The target is a toxin from Alphaproteobacteria.

Target sequence: MPASNLTAYRLTPAAQCDLEDIWLYTAQTWSMAQADRYTDIIEDTFDRLLFMPEMARERPEFDPPVRIHPSSRHLIIYRVEQDQLIILRVLGAGQDWQTILRAADQ

Starting binder sequence: MSDLSAAEVSQIYQRARVRARIARRLLESGGASDAVIDRLMRKVEESLRALRNVELPDDMVEMAEEVLREYAEWRRRR

Predicted starting complex, target first:
């Protein structure tokens, strides 16, 4: 019987700051209503990943390996540890996320 | 009444935590309008109300209480 029954997700401090920055940027650039809507979309994606964490393949080129799943204009970087979904980062798709992730490996 | 699953509790709490932490950053910086802070804290209060009958881990309770205390102080000064 497959299917990990993950019960919770948590955000690392870096991922927490990433989401906070996204909300603030969106609110400043567009509106509070759009910031809520955009953040809701990202958080809805966290919920789907919690239900099906294997949506994205594990990427062994990073140490420890991570999974990467898109949400709108951002990439959700995550891992499963001890039956929890750990959101590591939420990075802009246009950022140099490969370099950011490799630096965190070190 | 319908019981919340552990996953639903986590989802509600984590979304509230994000908004509470944004409000905290704005309170510390001093540059945000009342409307921005009120909007964020309204969402936090709604989430905590949804969790009122749920036993939460101590660290979740401590974070929520801290933010509500800071918000109450902010409201008194404006």
């Amino acid at each position: 019987m497959p299917a990990s029954n993950l019960t919770a997700y948590r955000l690392t401090p870096a991922a927490q700051c990433d989401l906070e920055d996204i909300w603030l940027y969106t609110a400043q650039t567009w509106s509070m209503a759009q910031a809520d809507r955009y953040t809701d979309i990202i958080e809805d994606t966290f919920d789907r990943l919690l239900f099906m964490p294997e949506m994205a393949r594990e990427r062994p080129e990073f140490d420890p390996p991570v999974r990467i799943h898109p949400s709108s204009r951002h990439l959700i970087i995550y891992r499963v540890e001890q039956d929890q979904l750990i959101i590591l980062r939420v990075l802009g798709a246009g950022q140099d996320w490969q370099t950011i992730l490799r630096a965190a490996d070190q | 009444m319908s019981d919340l699953s552990a996953a639903e509790v986590s989802q509600i709490y984590q979304r509230a935590r994000v908004r509470a932490r944004i409000a905290r950053r704005l309170l510390e910086s001093g540059g945000a309008s009342d409307a921005v802070i009120d909007r964020l804290m309204r969402k936090v209060e709604e989430s905590l109300r949804a969790l009122r009958n749920v036993e939460l881990p101590d660290d979740m309770v401590e974070m929520a209480e801290e933010v509500l205390r800071e918000y109450a102080e902010w409201r008194r000064r404006r």

However plausible, the structures and binding effects described here were computed, not measured.

## Round 1: Arg21→Tyr

The edit Arg21→Tyr, in the binder's first helix, was predicted to weaken binding greatly. The arginine had rested against target Gln16 and formed a salt bridge with target Glu20, whereas tyrosine kept only the Gln16 contact. The lost charge pair may have contributed, but so may the fit of a large, rigid ring. The starting design remained the best design so far.

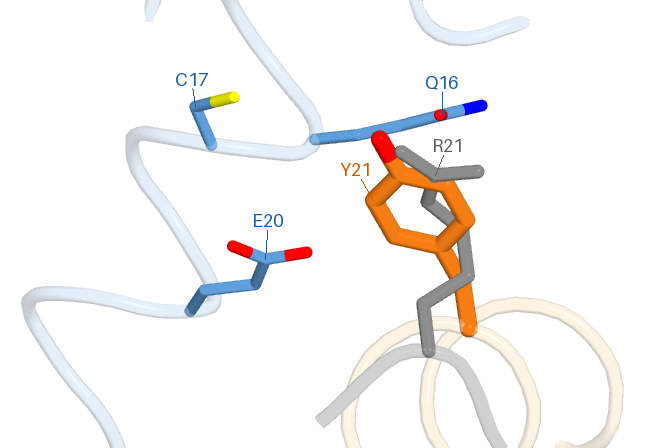
Binder Arg21→Tyr beside target Gln16, Cys17 and Glu20, with the old side chain gray, the new one orange and target residues blue. Only one of the repeated predictions is pictured each time, with dashes for its possible hydrogen bonds; the text goes by what most predictions agree on, which may be fewer bonds.

## Round 2: Ala35→Phe

In the second helix, Ala35→Phe left predicted binding about the same and was not kept. Alanine had only grazed target Met32, and phenylalanine settled against it. An added hydrophobic contact was evidently not enough to give a better design.

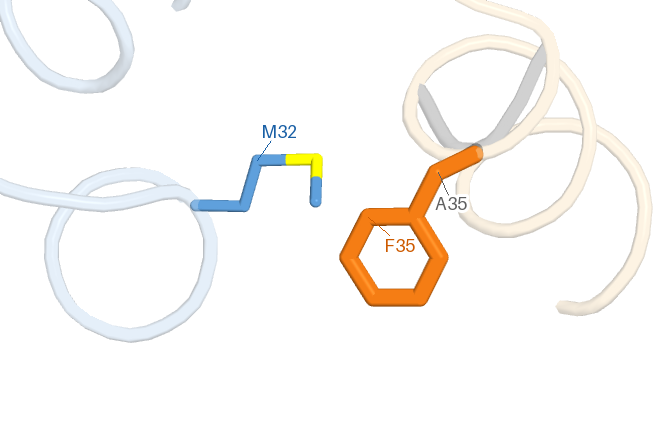
Binder Ala35→Phe beside target Met32.

## Round 3: Ala7→Ser

Ala7→Ser, early in the first helix, was computed to be neutral. Both residues formed a backbone-to-backbone hydrogen bond with target Thr7. Such a bond needs no particular side chain, which probably explains the indifference. Alanine stayed.

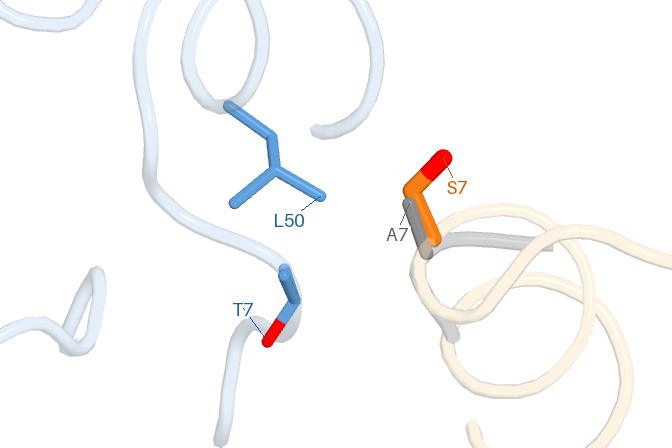
Binder Ala7→Ser near target Thr7 and Leu50.

## Round 4: Val36→Met

Val36→Met, in the second helix, was predicted to strengthen binding. Valine had touched target Trp23 and Met32, and methionine kept both while also reaching Ala27. Its longer, flexible side chain probably covered this nonpolar patch better. Binder Arg21 and Arg39 also gained close contact with target Glu20 and Asp36, respectively. This became the best design so far.

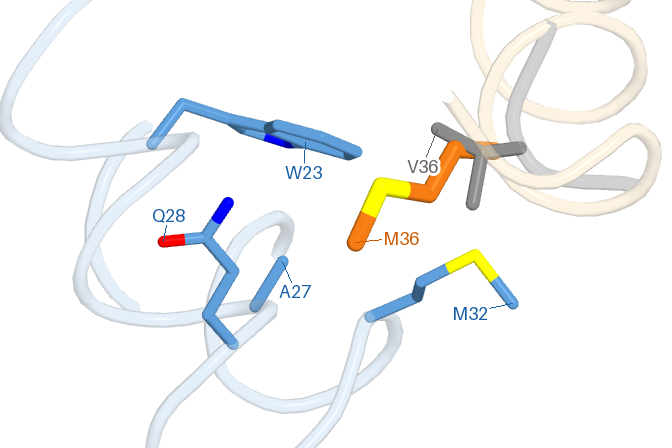
Binder Val36→Met among target Trp23, Ala27, Gln28 and Met32.

## Round 5: Arg19→Asn and Leu40→Trp

Together, Arg19→Asn and Leu40→Trp were computed to be highly unfavorable, and both were dropped. In the first helix, Arg19 had formed salt bridges with target Asp40 and Glu43; in the second, Leu40 had lain against target Trp23. The variant could not be placed reliably, so its contacts are unknown. Lost charge pairing and crowding by tryptophan are both possible causes.

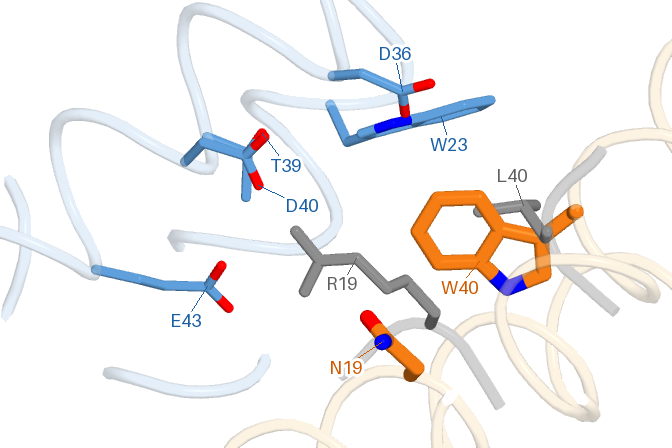
Binder Arg19→Asn and Leu40→Trp, overlaid on the earlier pose, with target Trp23, Asp36, Thr39, Asp40 and Glu43.

## Round 6: Gln14→Glu

Predicted binding hardly changed with Gln14→Glu in the first helix. Glutamate preserved the contact with target Tyr9 and added one with Arg10, but the opposite charges formed no salt bridge. Glutamine was retained.

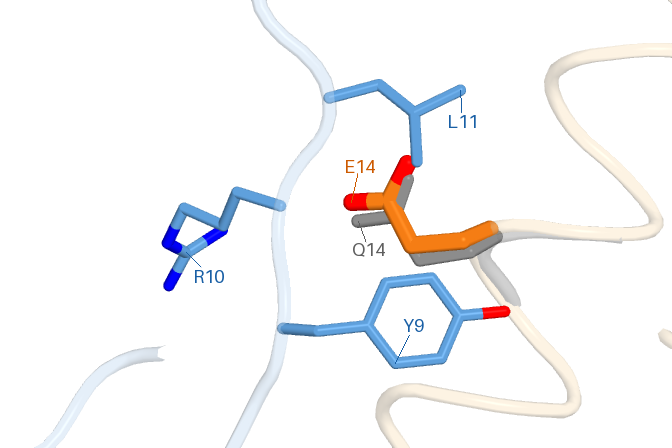
Binder Gln14→Glu beside target Tyr9, Arg10 and Leu11.

## Round 7: Ile22→Val

The first-helix edit Ile22→Val was predicted to impair binding and was rejected. Valine touched the same target residues as isoleucine: Glu20, Trp23 and Leu24. Being one carbon smaller, it probably filled the space between them less well. Elsewhere, binder Met36 lost target Ala27, and binder Arg39 sat less closely against target Asp36.

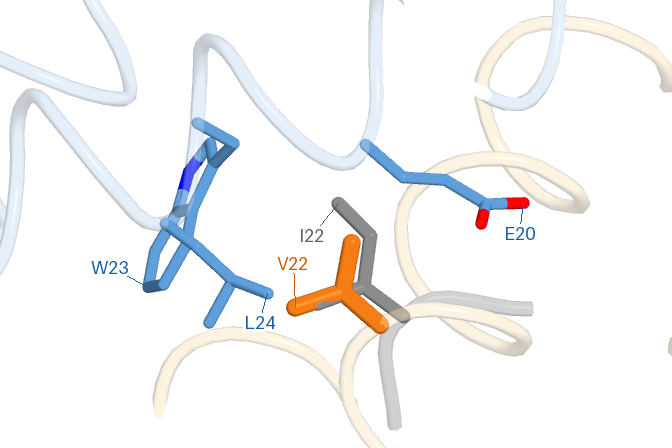
Binder Ile22→Val among target Glu20, Trp23 and Leu24.

## Round 8: Arg15→His and Arg21→His

Arg15→His and Arg21→His, both in the first helix, were computed to be roughly neutral together. Arg15 had formed salt bridges with target Asp44 and Asp47 and a hydrogen bond to the Glu43 backbone. His15 still touched Glu43 and hydrogen-bonded to Asp47, while His21 kept target Gln16 but lost Glu20.

The binder also shifted, rearranging its hydrogen bonds to the target backbone at Thr7 and Tyr9. The new bonds may have offset the missing salt bridges. Neither edit was kept.

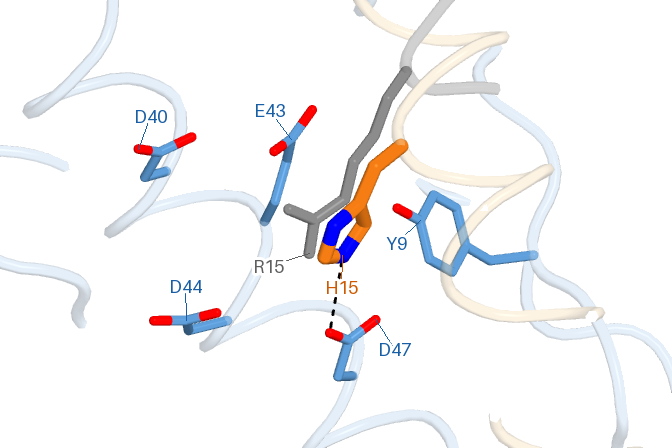
Binder Arg15→His with target Tyr9, Asp40, Glu43, Asp44 and Asp47.

## Round 9: Arg15→Glu

Arg15→Glu was predicted to weaken binding severely and was discarded. No dependable bound arrangement emerged. Because the arginine had faced target Glu43, Asp44 and Asp47, the likely cause is repulsion between glutamate and this acidic cluster, a penalty that the largely uncharged histidine would have escaped.

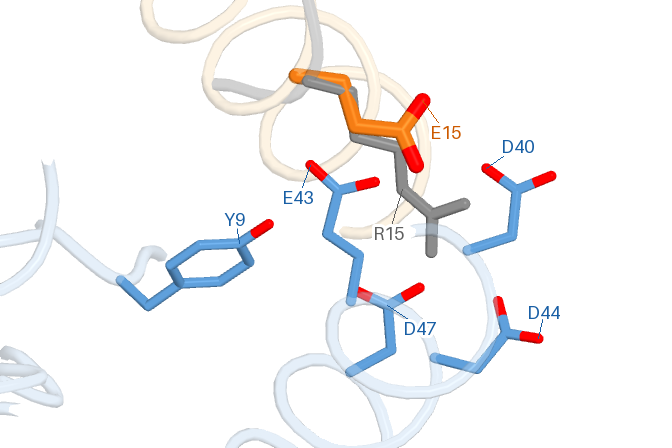
Binder Arg15→Glu, overlaid on the earlier pose, near target Asp40, Glu43, Asp44 and Asp47.

## Round 10: Gln11→Tyr and Leu40→Trp

Combining Gln11→Tyr with Leu40→Trp was predicted to impair binding greatly, and neither was adopted. Gln11, in the first helix, had contacted target Asp47, and Leu40 target Trp23. The new complex was too uncertain to assign contacts. Both variants containing Trp40 had now fared badly, which casts suspicion on its bulk, although neither isolated it.

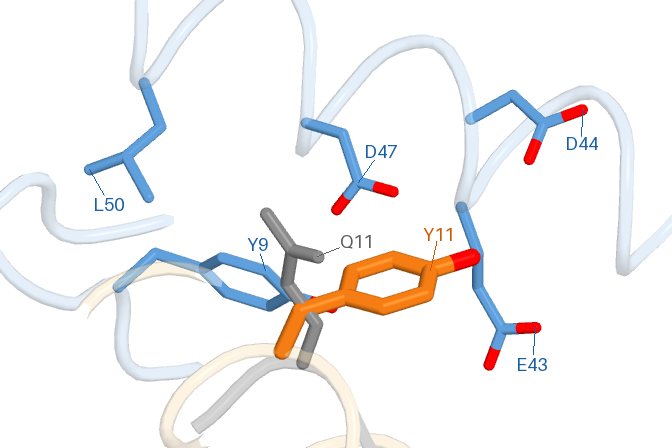
Binder Gln11→Tyr, overlaid on the earlier pose, with target Tyr9, Glu43, Asp44, Asp47 and Leu50.

## Round 11: Ala7→Ser

Ala7→Ser, now made in the design carrying Met36, again had no appreciable effect on predicted binding. This time serine touched target Thr7 without the backbone hydrogen bond, suggesting that the bond itself mattered little. The edit was set aside.

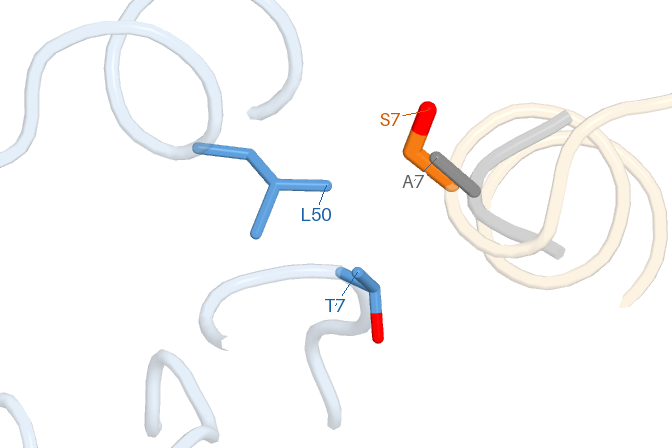
Binder Ala7→Ser beside target Thr7 and Leu50.

## Round 12: Ser10→Asn and Gln11→Arg

The first-helix pair Ser10→Asn and Gln11→Arg was computed to be favorable. Like serine, Asn10 lay against target Ala8 and hydrogen-bonded to the Tyr9 backbone. Arg11 kept glutamine's contact with target Asp47 and added a salt bridge to it. Binder Gln14 gained a hydrogen bond to the target Tyr9 backbone, while binder Ala7 lost its bond to Thr7.

The new charge pair is an appealing explanation, but neither edit was tried alone. Both joined Met36 in the best design so far.

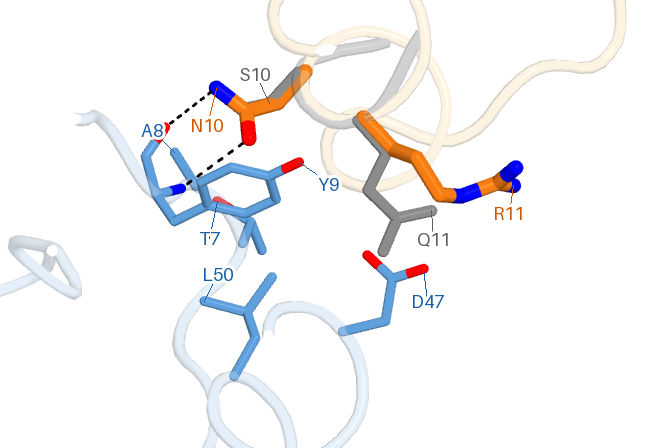
Binder Ser10→Asn and Gln11→Arg with target Thr7, Ala8, Tyr9, Asp47 and Leu50.

## Round 13: Ala7→Ile and Arg19→Tyr

Ala7→Ile with Arg19→Tyr left predicted binding essentially unchanged, and the pair was not kept. Ile7 touched target Thr7 as alanine had. Tyr19 exchanged the salt bridges to target Asp40 and Glu43 for contact with Trp23 and a hydrogen bond to Asp36. Binder Arg15 lost its salt bridges too, but Arg11 gained one with target Asp40, so gains and losses may have balanced.

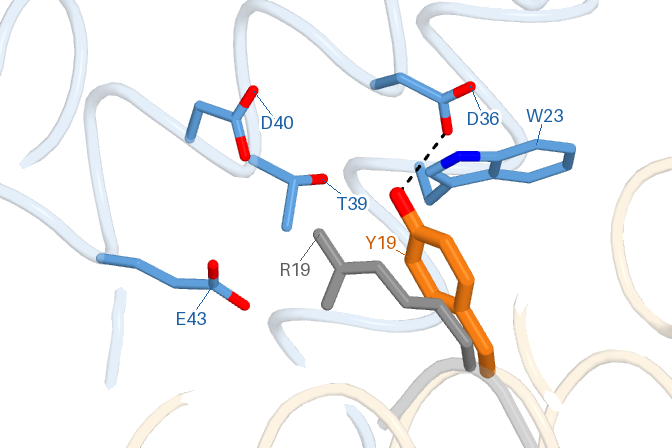
Binder Arg19→Tyr with target Trp23, Asp36, Thr39, Asp40 and Glu43.

## Round 14: Gln14→Glu and Arg19→Tyr

When paired with Gln14→Glu, Arg19→Tyr was predicted to weaken binding. Tyr19 made the same exchange as before. Glu14 touched target Tyr9, Arg10 and Leu11 but lost the hydrogen bond to the Tyr9 backbone, perhaps because glutamate lacks glutamine's amide donor. Binder Arg15 also lost bonds to target Glu43 and Asp44, although Arg11 picked up salt bridges with both.

Each edit had appeared in a neutral variant, so tolerance seems to depend on the surrounding sequence. Both were dropped.

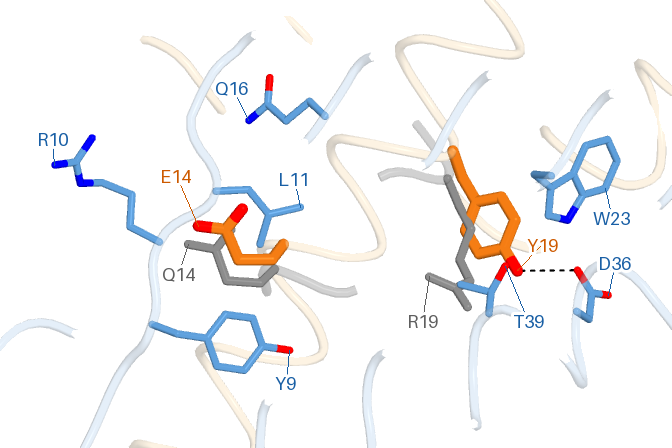
Binder Gln14→Glu and Arg19→Tyr with target Tyr9, Arg10, Leu11, Trp23 and Asp36.

## Round 15: Ala7→Thr and Val18→Tyr

Ala7→Thr plus Val18→Tyr was computed to be strongly unfavorable and was rejected. The threonine only brushed target Thr7 and Leu50. Midway along the first helix, Val18 had nestled against target Leu19, whereas tyrosine hydrogen-bonded to Thr39 instead. Binder Arg15 traded target Asp47 for Asp40, and binder Arg19 lost its salt bridge to Glu43. Since position 7 had tolerated other edits, an oversized ring at 18 is the likelier cause, though unproven.

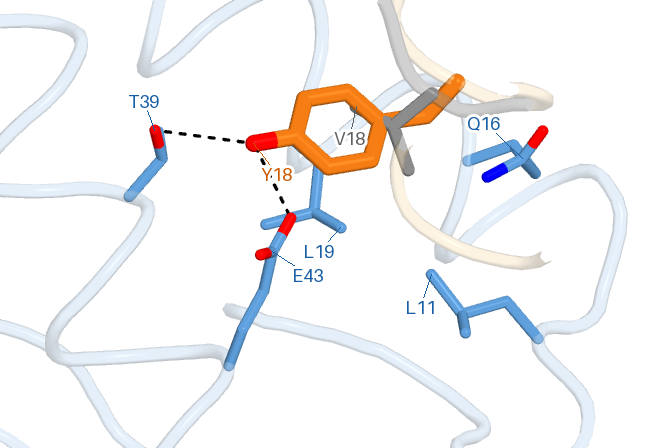
Binder Val18→Tyr among target Leu11, Gln16, Leu19, Thr39 and Glu43.

## Round 16: Ala7→Asn and Arg25→Asn

Ala7→Asn and Arg25→Asn were together predicted to impair binding. Asn7 maintained the contact with target Thr7. Late in the first helix, Arg25 had formed salt bridges with target Glu20 and Asp21, and asparagine offered just a hydrogen bond to Glu20. That was the most visible change, but it does not establish that position 25 needs a positive charge. Neither edit was carried forward.

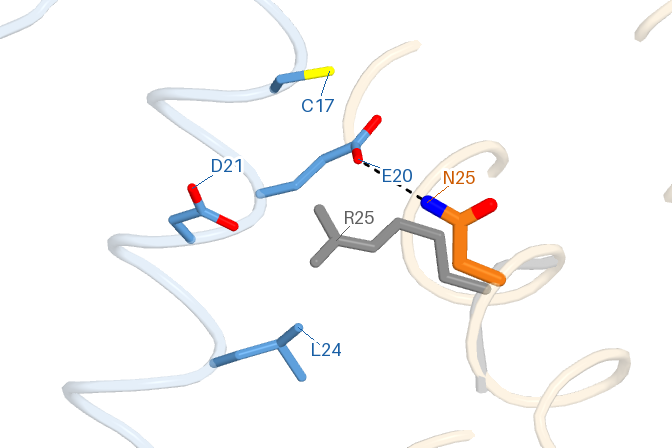
Binder Arg25→Asn near target Cys17, Glu20, Asp21 and Leu24.

## Round 17: Arg15→Tyr and Met36→Leu

Much weaker binding was predicted for Arg15→Tyr with Met36→Leu, and both were discarded. Tyr15 gave up the salt bridges to target Asp44 and Asp47 and scarcely reached Asp40 and Glu43. Leu36 touched target Trp23 and Met32 but missed Ala27, which methionine had reached. Poorer engagement of the acidic cluster may have dominated, but either edit could have contributed.

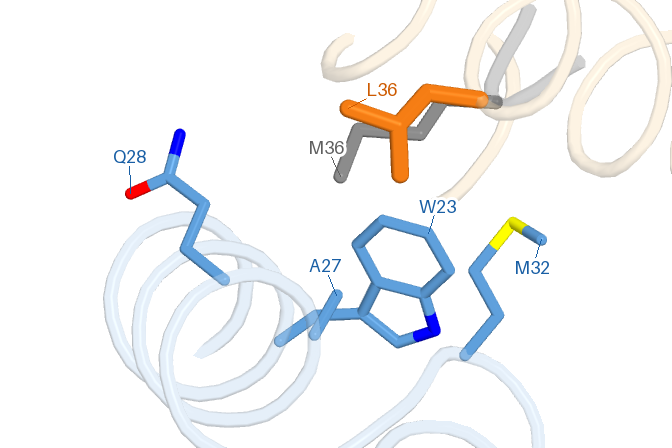
Binder Met36→Leu among target Trp23, Ala27, Gln28 and Met32.

## Round 18: Arg25→Asp and Leu40→Met

Arg25→Asp with Leu40→Met was predicted to improve binding, and both were kept. The contacts at the edited positions do not readily explain this. Asp25 lost arginine's salt bridges and put a negative charge beside target Glu20, while Met40 lay against target Trp23 as leucine had.

Elsewhere, binder Gln14 gained a hydrogen bond to the target Leu11 backbone, Arg15 replaced its hydrogen bond to target Glu43 with a salt bridge, and Val18 reached target Gln16. Binder Ile22 and Leu26 lost target Leu24. A better methionine fit or a subtle resettling of the interface may have outweighed the repulsion, but neither edit can be credited alone.

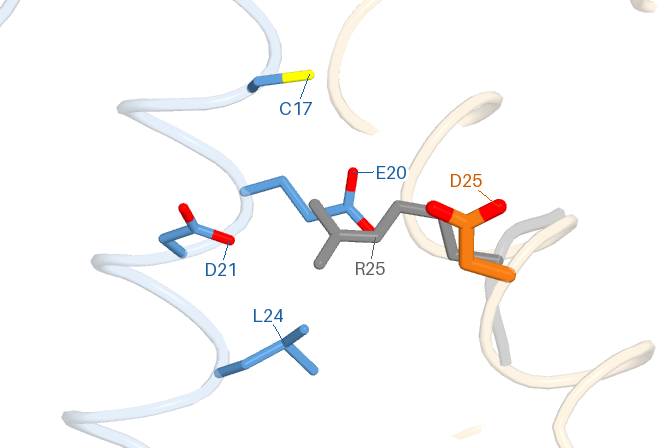
Binder Arg25→Asp near target Cys17, Glu20, Asp21 and Leu24.

## The best design and what the target favors

The best design overall came from round 18 and carried Ser10→Asn, Gln11→Arg, Arg25→Asp, Val36→Met and Leu40→Met. It was predicted to bind far better than the starting design, with a confidently modelled interface.

Final binder sequence: MSDLSAAEVNRIYQRARVRARIARDLLESGGASDAMIDRMMRKVEESLRALRNVELPDDMVEMAEEVLREYAEWRRRR

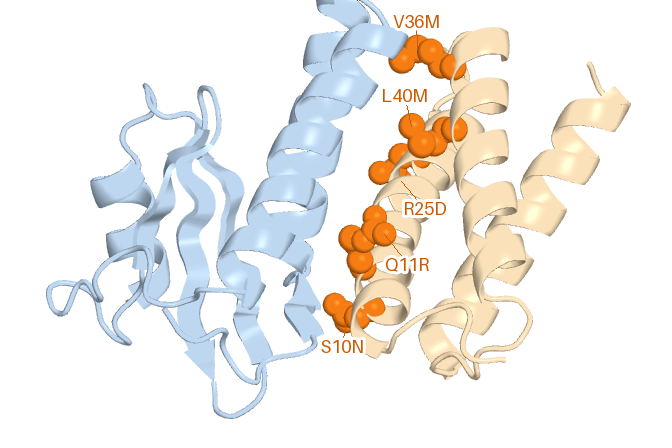
The final complex, with the target pale blue, the binder pale orange and side chains that differ from the start as orange spheres.

The predictions favor a binder that faces the target's acidic stretch of Asp40, Glu43, Asp44 and Asp47 with arginines at positions 11, 15 and 19. In the final model, binder Arg39 and Lys43 extended this charge pairing to target Asp36, while binder Asn10 and Gln14 supplied hydrogen bonds to the backbone of the target strand at Tyr9 and Leu11.

Around target Trp23 and Met32, they favor nonpolar side chains with enough reach: isoleucine at binder position 22 and flexible methionine at 36, each supported by a single edit, and methionine at 40, supported only together with Asp25. A compact valine at 18 suited target Leu19. Edits at binder positions 7 and 35 offered little, and the preferred charge at 25 remained unsettled.

The predictions argue against a negative charge at binder position 15, tyrosine at 21 and a smaller side chain at 22. With less certainty, because the edits came in pairs, they also disfavor large aromatic rings at 11, 15, 18 and 40.